Side-chain swaps in a minibinder against a DUF3152 protein

A phenylalanine on an exposed strand marks this site on the DUF3152 domain-containing protein from Streptomycetaceae, offering its ring for packing and its backbone for hydrogen bonds. Glycine-containing loops and a helix bearing a tryptophan lie nearby.

Target sequence: MRRSRAAPVTPPSAPAPAPTPTPPPKPEEIDVPAKGAGTFVTAQAGGAKIGQGQRPVRYVVQVETGLDISPPQAAAEIADILAAPRGWTQNPAYAFQPVDAGQPHDLTVQIATPGTADALCWAGIKQDTEGEYNCEVPGGVVVNLKRWVKGSPTFDGPIHDYRALIINHEMGHFLGHTHATCAGAGQLAPVMMQQIKGLQGCVANAWPYDKKGALVTGPRAQ

Starting minibinder, 63 residues: QDYSYIPELLKDEDFRILYIEKLKKIGKDVYVIDPGRPDGIVIQVSVDEEELKEILKELEKQR

Modelled complex:
């Protein structure tokens, strides 16, 4: 059968492989084209209902064609974000339902090149996203590939945490929340704060709720 | 696969009309997104990449 490798002698005896043997997976070095075809692959990623709400938001995940992003992996990551303990569904009125391609749904989450995202956001809500920002449009969350792959200069941490901020912020708009600002120096930034534009003394934060289960809030943006 | 040349092709009305017709012929729901800005028109549709490649190949022969 397979020959046993001459085991690497346990020569530092820090014996065992580390208990956390790998860092979180990171995307491969992914190119960010300025603008793609505007066509999308829709993930076949239907799954369990997320949260307790009686009227779940039914959604699909799409990735623009030609990108080095797996639609099923992106959909799985988005579902994990929505299901996280500090996510929106700590409010028992909220729920999400990922559905397969072709099924009826309320919301399309699109990962798109900056140029496609700019076109979608302007057409949908007259927001100039400048090749830099995500948006929420009627029936859609538009995720800018640049943010998904490269994160933000104002957000230190693993890319998965920044992706959580993207999804929670834009989903927050879909759920009816409006922009907030920093409540005070040293406090967690609300997820509805536009953190990419500066933290104003807050600590970057990707989650609607803190570790104690309190909603993280701040003054309405004015 | 690099599809970044397609936005330039979509500026050509004749190409755009044929492209939309081919997508509709294979049963796709096509959404024309015209932002009214220099960003240009996006033809939004859900496809497999193999379907897209076949359509682009057919359009090459018809032009």
């Amino acid at each position: 059968m397979r020959r046993s490798r001459a085991a690497p002698v346990t020569p530092p005896s820090a014996p065992a492989p580390a208990p956390t043997p790998t860092p979180p997976p990171k995307p491969e070095e992914i190119d960010v084209p300025a603008k793609g075809a505007g066509t999308f692959v829709t993930a076949q990623a239907g799954g369990a209902k997320i949260g307790q709400g009686q009227r779940p938001v039914r959604y699909v995940v799409q990735v623009e064609t030609g990108l080095d992003i797996s639609p099923p992996q992106a959909a799985a990551e988005i579902a994990d974000i929505l299901a996280a303990p500090r996510g929106w569904t700590q409010n028992p009125a909220y729920a999400f339902q990922p559905v397969d391609a072709g099924q009826p749904h309320d919301l399309t989450v699109q990962i798109a090149t900056p140029g496609t995202a700019d076109a979608l956001c302007w057409a949908g809500i007259k927001q100039d996203t400048e090749g830099e920002y995500n948006c929420e449009v009627p029936g859609g969350v538009v995720v800018n590939l640049k943010r998904w792959v490269k994160g933000s200069p104002t957000f230190d941490g693993p890319i998965h945490d920044y992706r959580a901020l993207i999804i929670n912020h834009e989903m927050g708009h879909f759920l009816g929340h409006t922009h907030a600002t920093c409540a005070g120096a040293g406090q967690l930034a609300p997820v509805m704060m536009q953190q990419i534009k500066g933290l104003q003394g807050c600590v970057a934060n990707a989650w609607p709720y803190d570790k104690k289960g309190a909603l993280v809030t701040g003054p309405r943006a004015q | 696969q690099d599809y970044s040349y397609i936005p330039e092709l979509l500026k050509d009305e004749d190409f755009r009309i044929l492209y939309i017709e081919k997508l509709k012929k294979i049963g796709k729901d096509v959404y024309v997104i015209d932002p009214g800005r220099p960003d240009g028109i996006v033809i939004q549709v859900s496809v497999d990449e193999e379907e897209l490649k076949e359509i682009l190949k057919e359009l090459e022969k018809q032009r």

All structures, and whether each swap helps or harms binding, come from computation and have not been checked by experiment.

In the starting model, the backbones of binder V45 and V47 pair with that phenylalanine, target F40. The binder's first helix rests on the target loops around K35 and G66, and a binder loop reaches target W122. Each step applies its swaps to the running best, initially the starting design.

Step 1. S4E+P35L. Binder S4, in the first helix, only grazes target K35. Binder P35, in a loop, lies against target A119 and W122, and its backbone hydrogen-bonds to W122. The variant is a far poorer predicted binder and is dropped. It has no reliable pose. Leucine may loosen a loop that proline holds in shape, though the two swaps cannot be separated.

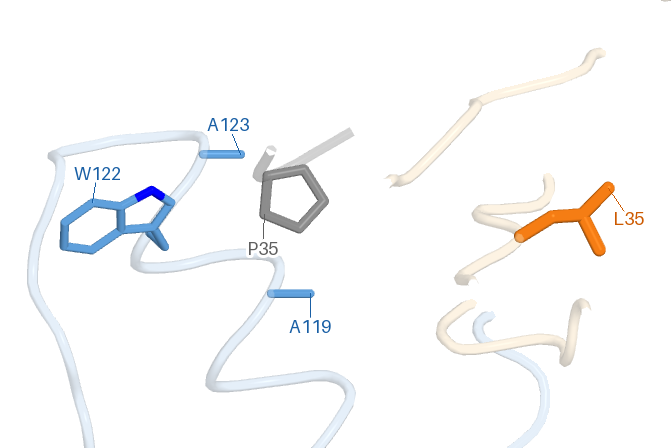
P35L overlaid on the earlier pose, with the old side chain gray, the new one orange, and target A119, W122 and A123 blue. Only one of the repeated predictions is pictured each time, with dashes for its possible hydrogen bonds; some don't hold up in repeat predictions, and the text doesn't count them.

Step 2. I33E+D39E. Binder I33, on the first strand, touches target L120, and the backbone of binder loop residue D39 bonds to target K35. The pair is predicted to be damaging, so the starting design stays. The new contacts are uncertain, but a charge beside the target's leucine is one plausible cost.

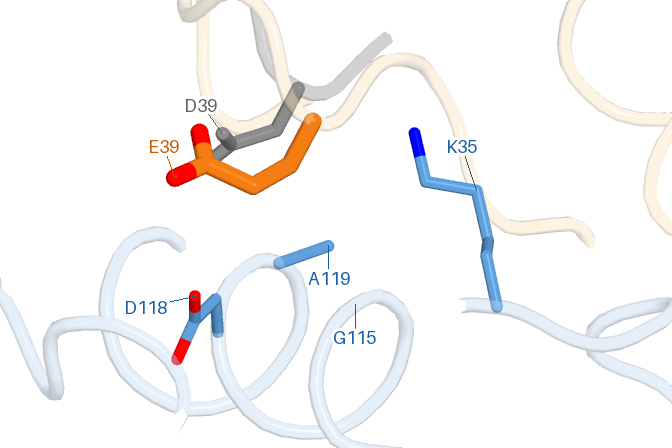
D39E with target K35, D118 and A119.

Step 3. L52Y. Binder L52, in the third helix, sits against target T39 and T65. Tyrosine makes a poorer predicted binder and is not kept. The model cannot place this variant with confidence; perhaps the rigid ring fits the threonine surface less well than leucine.

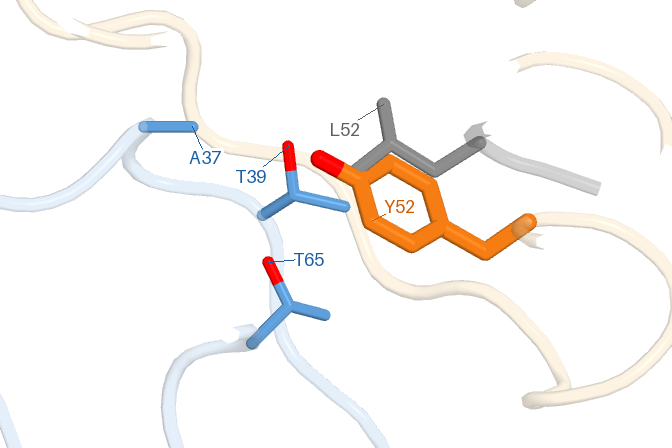
L52Y beside target A37, T39 and T65.

Step 4. S46N+V47L. In the loop after the binder's second strand, S46 hydrogen-bonds to target T42 and V47 pairs with the backbone of target F40. The swaps are predicted to be tolerated, with no clear gain, and the running best is unchanged. Binder N46 keeps the T42 bond and also reaches that residue's backbone. Binder L47 keeps the F40 pairing, touches target T39 and bonds through its backbone to target T65. Losses elsewhere may offset this: binder Y3 leaves T65, and binder E49 loses its bond to target G66.

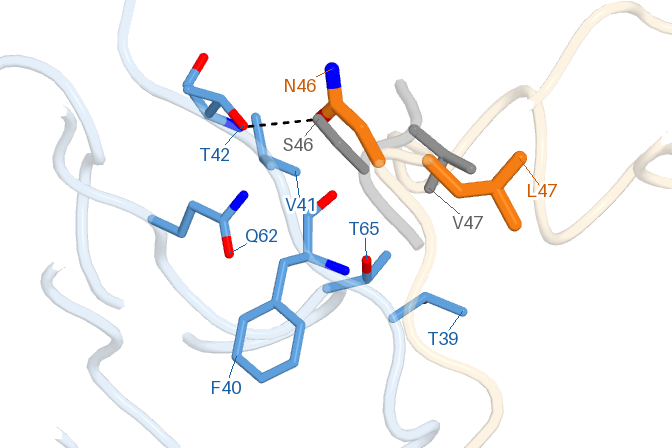
S46N+V47L with target T39, F40, T42 and T65.

Step 5. Q44H. Binder Q44, on the second strand, lies against target F40 and hydrogen-bonds to target Q110. Histidine is predicted to be severely damaging, and glutamine stays. No dependable pose emerges. The ring probably cannot match the reach and flexibility that let glutamine serve both partners.

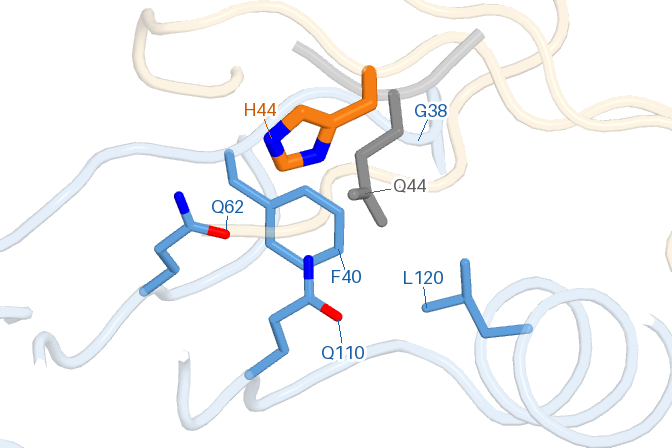
Q44H overlaid on the earlier pose, near target F40 and Q110.

Step 6. V47I. Binder V47 holds target F40 through a backbone hydrogen bond. The variant is a better predicted binder and becomes the running best. I47 retains the bond and adds packing against target T39, while binder Q1 gains a backbone pairing with target G66. Isoleucine plausibly adds nonpolar surface while keeping valine's beta branch, which suits an extended backbone. Leucine also reaches T39 in step 4, without a gain, so shape may matter, although S46N clouds that comparison.

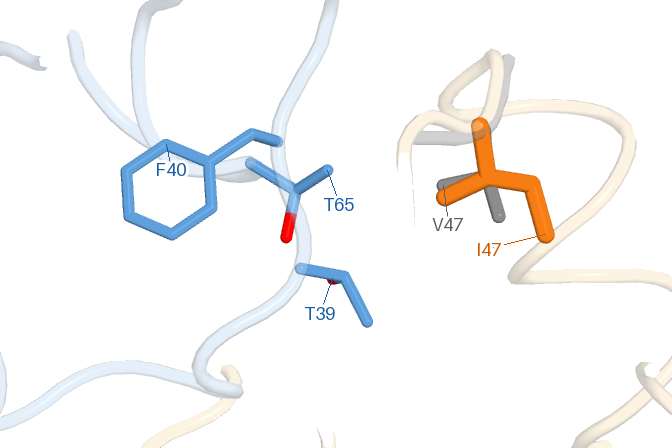
V47I with target T39, F40 and T65.

Step 7. P35M+V42Y. Binder P35 rests on target A119 and W122, and binder V42, on the second strand, meets target G38. The result is a much poorer predicted binder and is set aside. With no trustworthy pose, both a slacker loop and crowding by tyrosine remain possible causes.

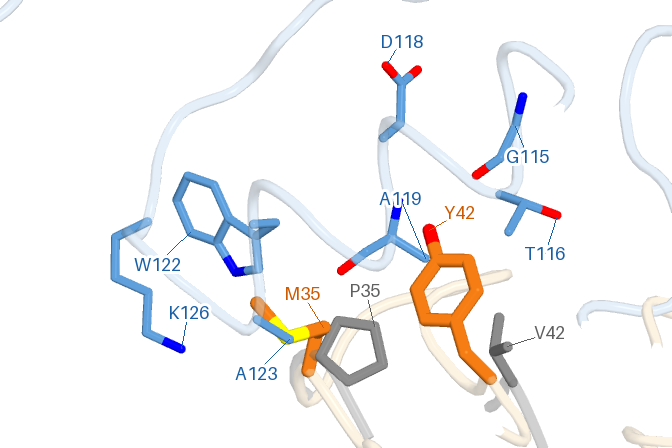
P35M+V42Y overlaid on the earlier pose, near target T116, A119 and W122.

Step 8. V45G. Binder V45, just past the second strand, touches target T39 and pairs with the backbone of target F40. Glycine is predicted to be highly damaging, so valine remains. The variant finds no convincing placement. Removing the side chain likely costs packing and frees a backbone that must stay extended to pair with the target.

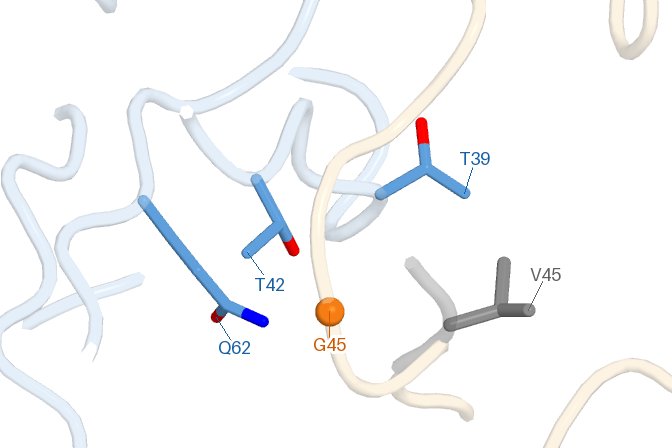
V45G overlaid on the earlier pose, near target T39, T42 and Q62.

Step 9. P7R. Binder P7, in the first helix, nestles against target K35 and G36. This swap gives a far poorer predicted binder, and the running best stands. The pose is unresolved. In this background, a long, positive side chain may be hard to accommodate so close to the target's lysine.

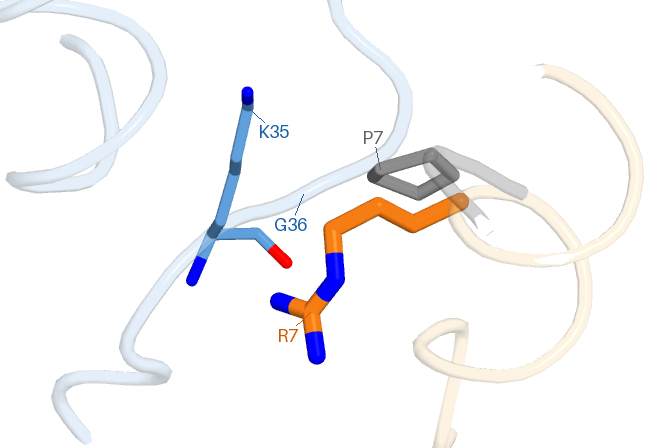
P7R overlaid on the earlier pose, beside target K35 and G36.

Step 10. P35I+S46F. Binder P35 contacts target A119 and W122, and binder S46 bonds to target T42. Together the swaps are predicted to be very damaging, and neither is kept. No contacts can be assigned reliably. Phenylalanine cannot supply serine's side-chain hydrogen bond, and every variant lacking this proline fares badly, though always with a second swap present.

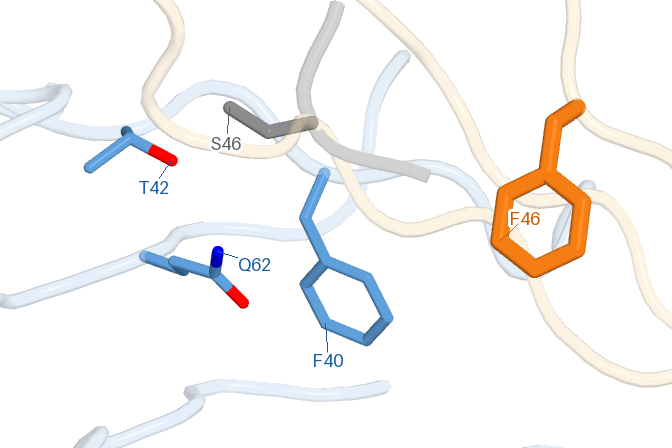
S46F overlaid on the earlier pose, near target F40, T42 and Q62.

Step 11. Q44E+E49T. Binder Q44 engages target F40 and Q110. Binder E49, in the third helix, touches target T65 and bonds to the backbone of target G66. A much poorer predicted binder results and is discarded. Its pose is uncertain. Glutamate has glutamine's shape but brings a charge and lacks its hydrogen-bond donor, while threonine shortens the reach at position 49; either could be responsible.

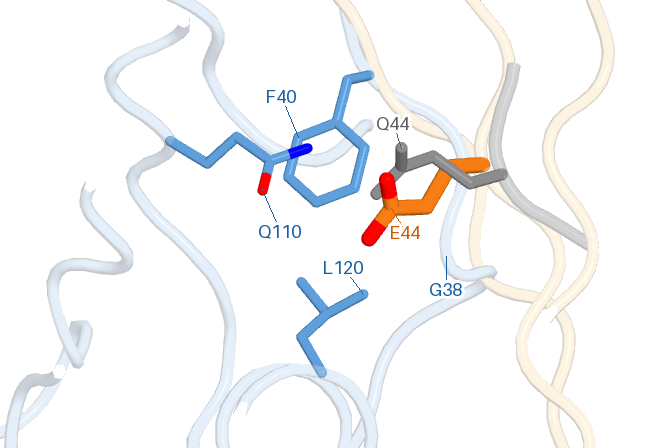
Q44E overlaid on the earlier pose, near target F40, Q110 and L120.

Step 12. P7R+D48I. Binder P7 lies on target K35 and G36, while binder loop residue D48 has no lasting target contact. The pair is predicted to be strongly advantageous and joins V47I in the running best. Binder R7 forms a salt bridge with target D31, lies along target P33 and G36, and bonds to the backbone of target G66. Binder I48 packs against the target's Q44. The pose shifts: the backbone of binder I43 now bonds to target G38 and T39, that of binder V45 to target Q62, and that of binder I47 to target T42. Binder Q1 releases G66, and binder Y3 leaves target A37 and T65. Only D48I separates this variant from step 9, so it is decisive when arginine is present, perhaps by favoring a pose that gives R7 room and an acidic partner. Its effect alone is untested.

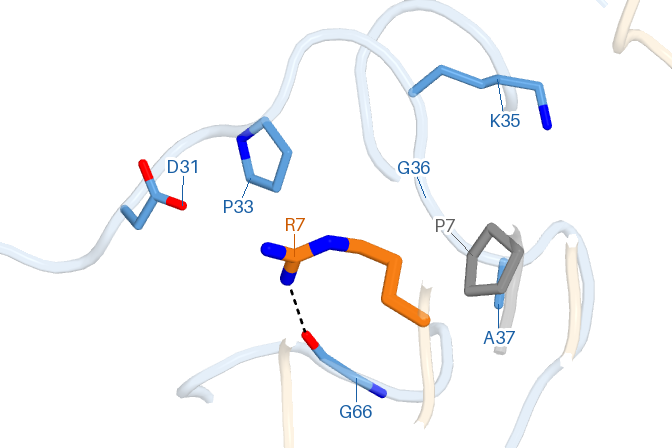
P7R with the old binder overlaid on the new pose, among target D31, P33, G36 and G66.

Step 13. Y3Q+I47F. Binder Y3, in the first helix, now covers target G66 and L67, and binder I47 pairs with the backbone of target T42. The variant is a far poorer predicted binder and is not carried forward. No credible pose is found. Losing a flat ring over the glycine could hurt, as could forcing one in beside the paired backbones.

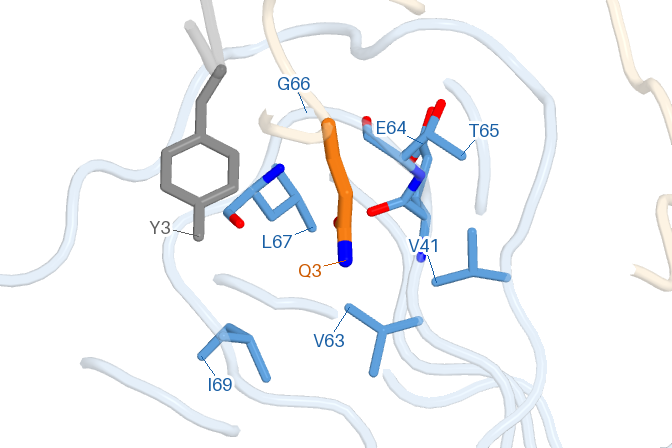
Y3Q overlaid on the earlier pose, near target T65, G66 and L67.

Step 14. G40A+L52F. Binder loop residue G40 just brushes target K35 and A119, and binder L52 now sits on target V41 and T65. These swaps are predicted to be damaging, and the running best holds. Both new residues keep the same partners, and binder Y19 gains packing and a hydrogen bond with target T39, so the contacts do not explain the decline. Step 3 also suggests that rings suit position 52 poorly, but alanine might instead strain the loop.

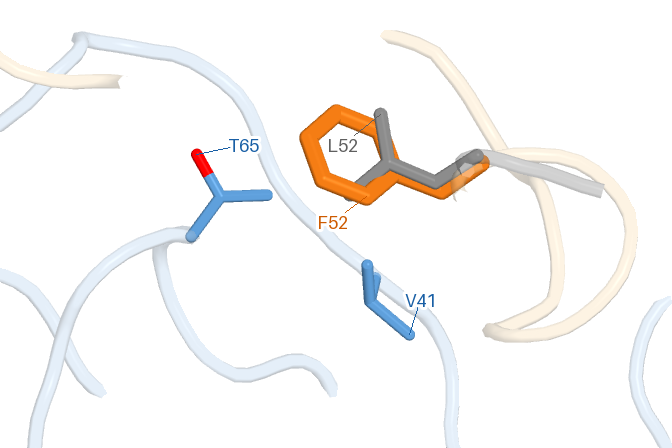
L52F against target V41 and T65.

Step 15. R37H+E49D. Binder loop residue R37 makes only glancing contact with target D118, W122 and D128, while binder E49 leans on target V41 and P71. The prediction is a much poorer binder, so both original residues stay. The model settles on no firm pose. Histidine may give up attraction to the target's aspartates, and the shorter side chain at position 49 may lose packing.

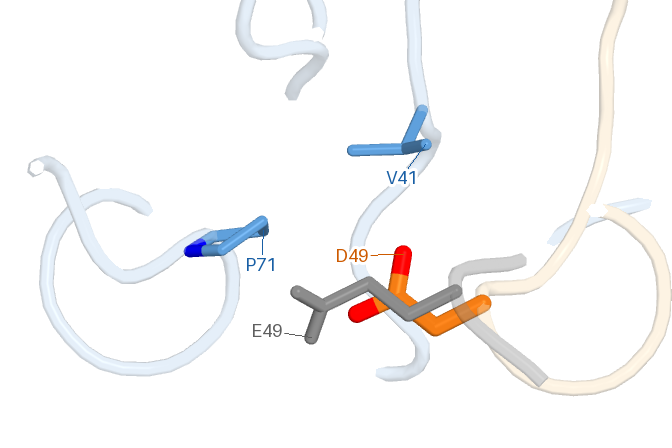
E49D overlaid on the earlier pose, beside target V41 and P71.

Step 16. V42E+E49Y. Binder V42 now touches target L120, and binder E49 meets target V41 and P71. This combination is predicted to be severely damaging and is left behind. Its contacts cannot be read with confidence. Burying a carboxylate against leucine is a likely penalty, though tyrosine's bulk may contribute.

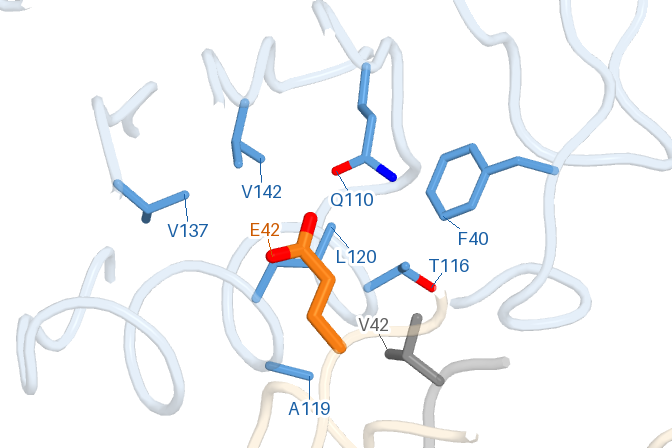
V42E overlaid on the earlier pose, near target F40, A119 and L120.

The best design overall comes from step 12. It carries P7R+V47I+D48I and is a far better predicted binder than the start, with a confidently modelled interface.

Final sequence: QDYSYIRELLKDEDFRILYIEKLKKIGKDVYVIDPGRPDGIVIQVSIIEEELKEILKELEKQR

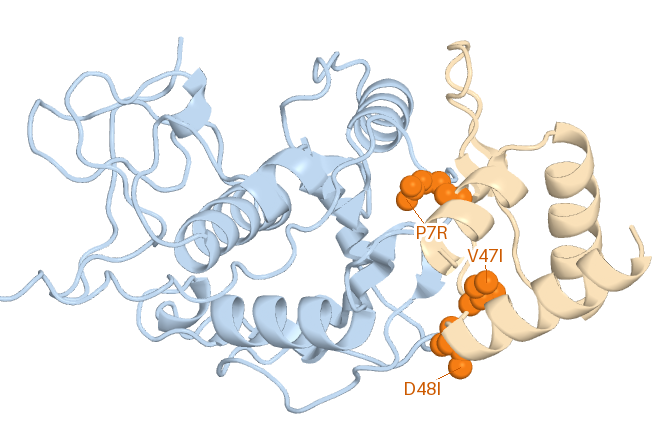
The whole final complex, target pale blue and binder pale orange, with side chains that differ from the start as orange spheres.

The predictions favor a binder that runs an extended backbone along target G38 to T42. In that binder segment they favor beta-branched residues at 45 and 47, glutamine at 44 to meet target Q110, and a small polar side chain at 46 for target T42. Arginine at binder position 7, reaching target D31, is favored only alongside isoleucine at 48, which rests on the target's Q44. Leucine suits binder position 52, against target V41 and T65. Less directly, paired swaps support keeping binder Y3 over target G66, binder P35 and V42 against the target helix at A119 and L120, and binder E49 against target V41 and P71.

Single swaps in the binder argue against histidine at 44, glycine at 45, tyrosine at 52 and arginine at 7 by itself. Paired swaps add a more tentative warning against acidic residues facing target L120 and bulky rings along the paired segment.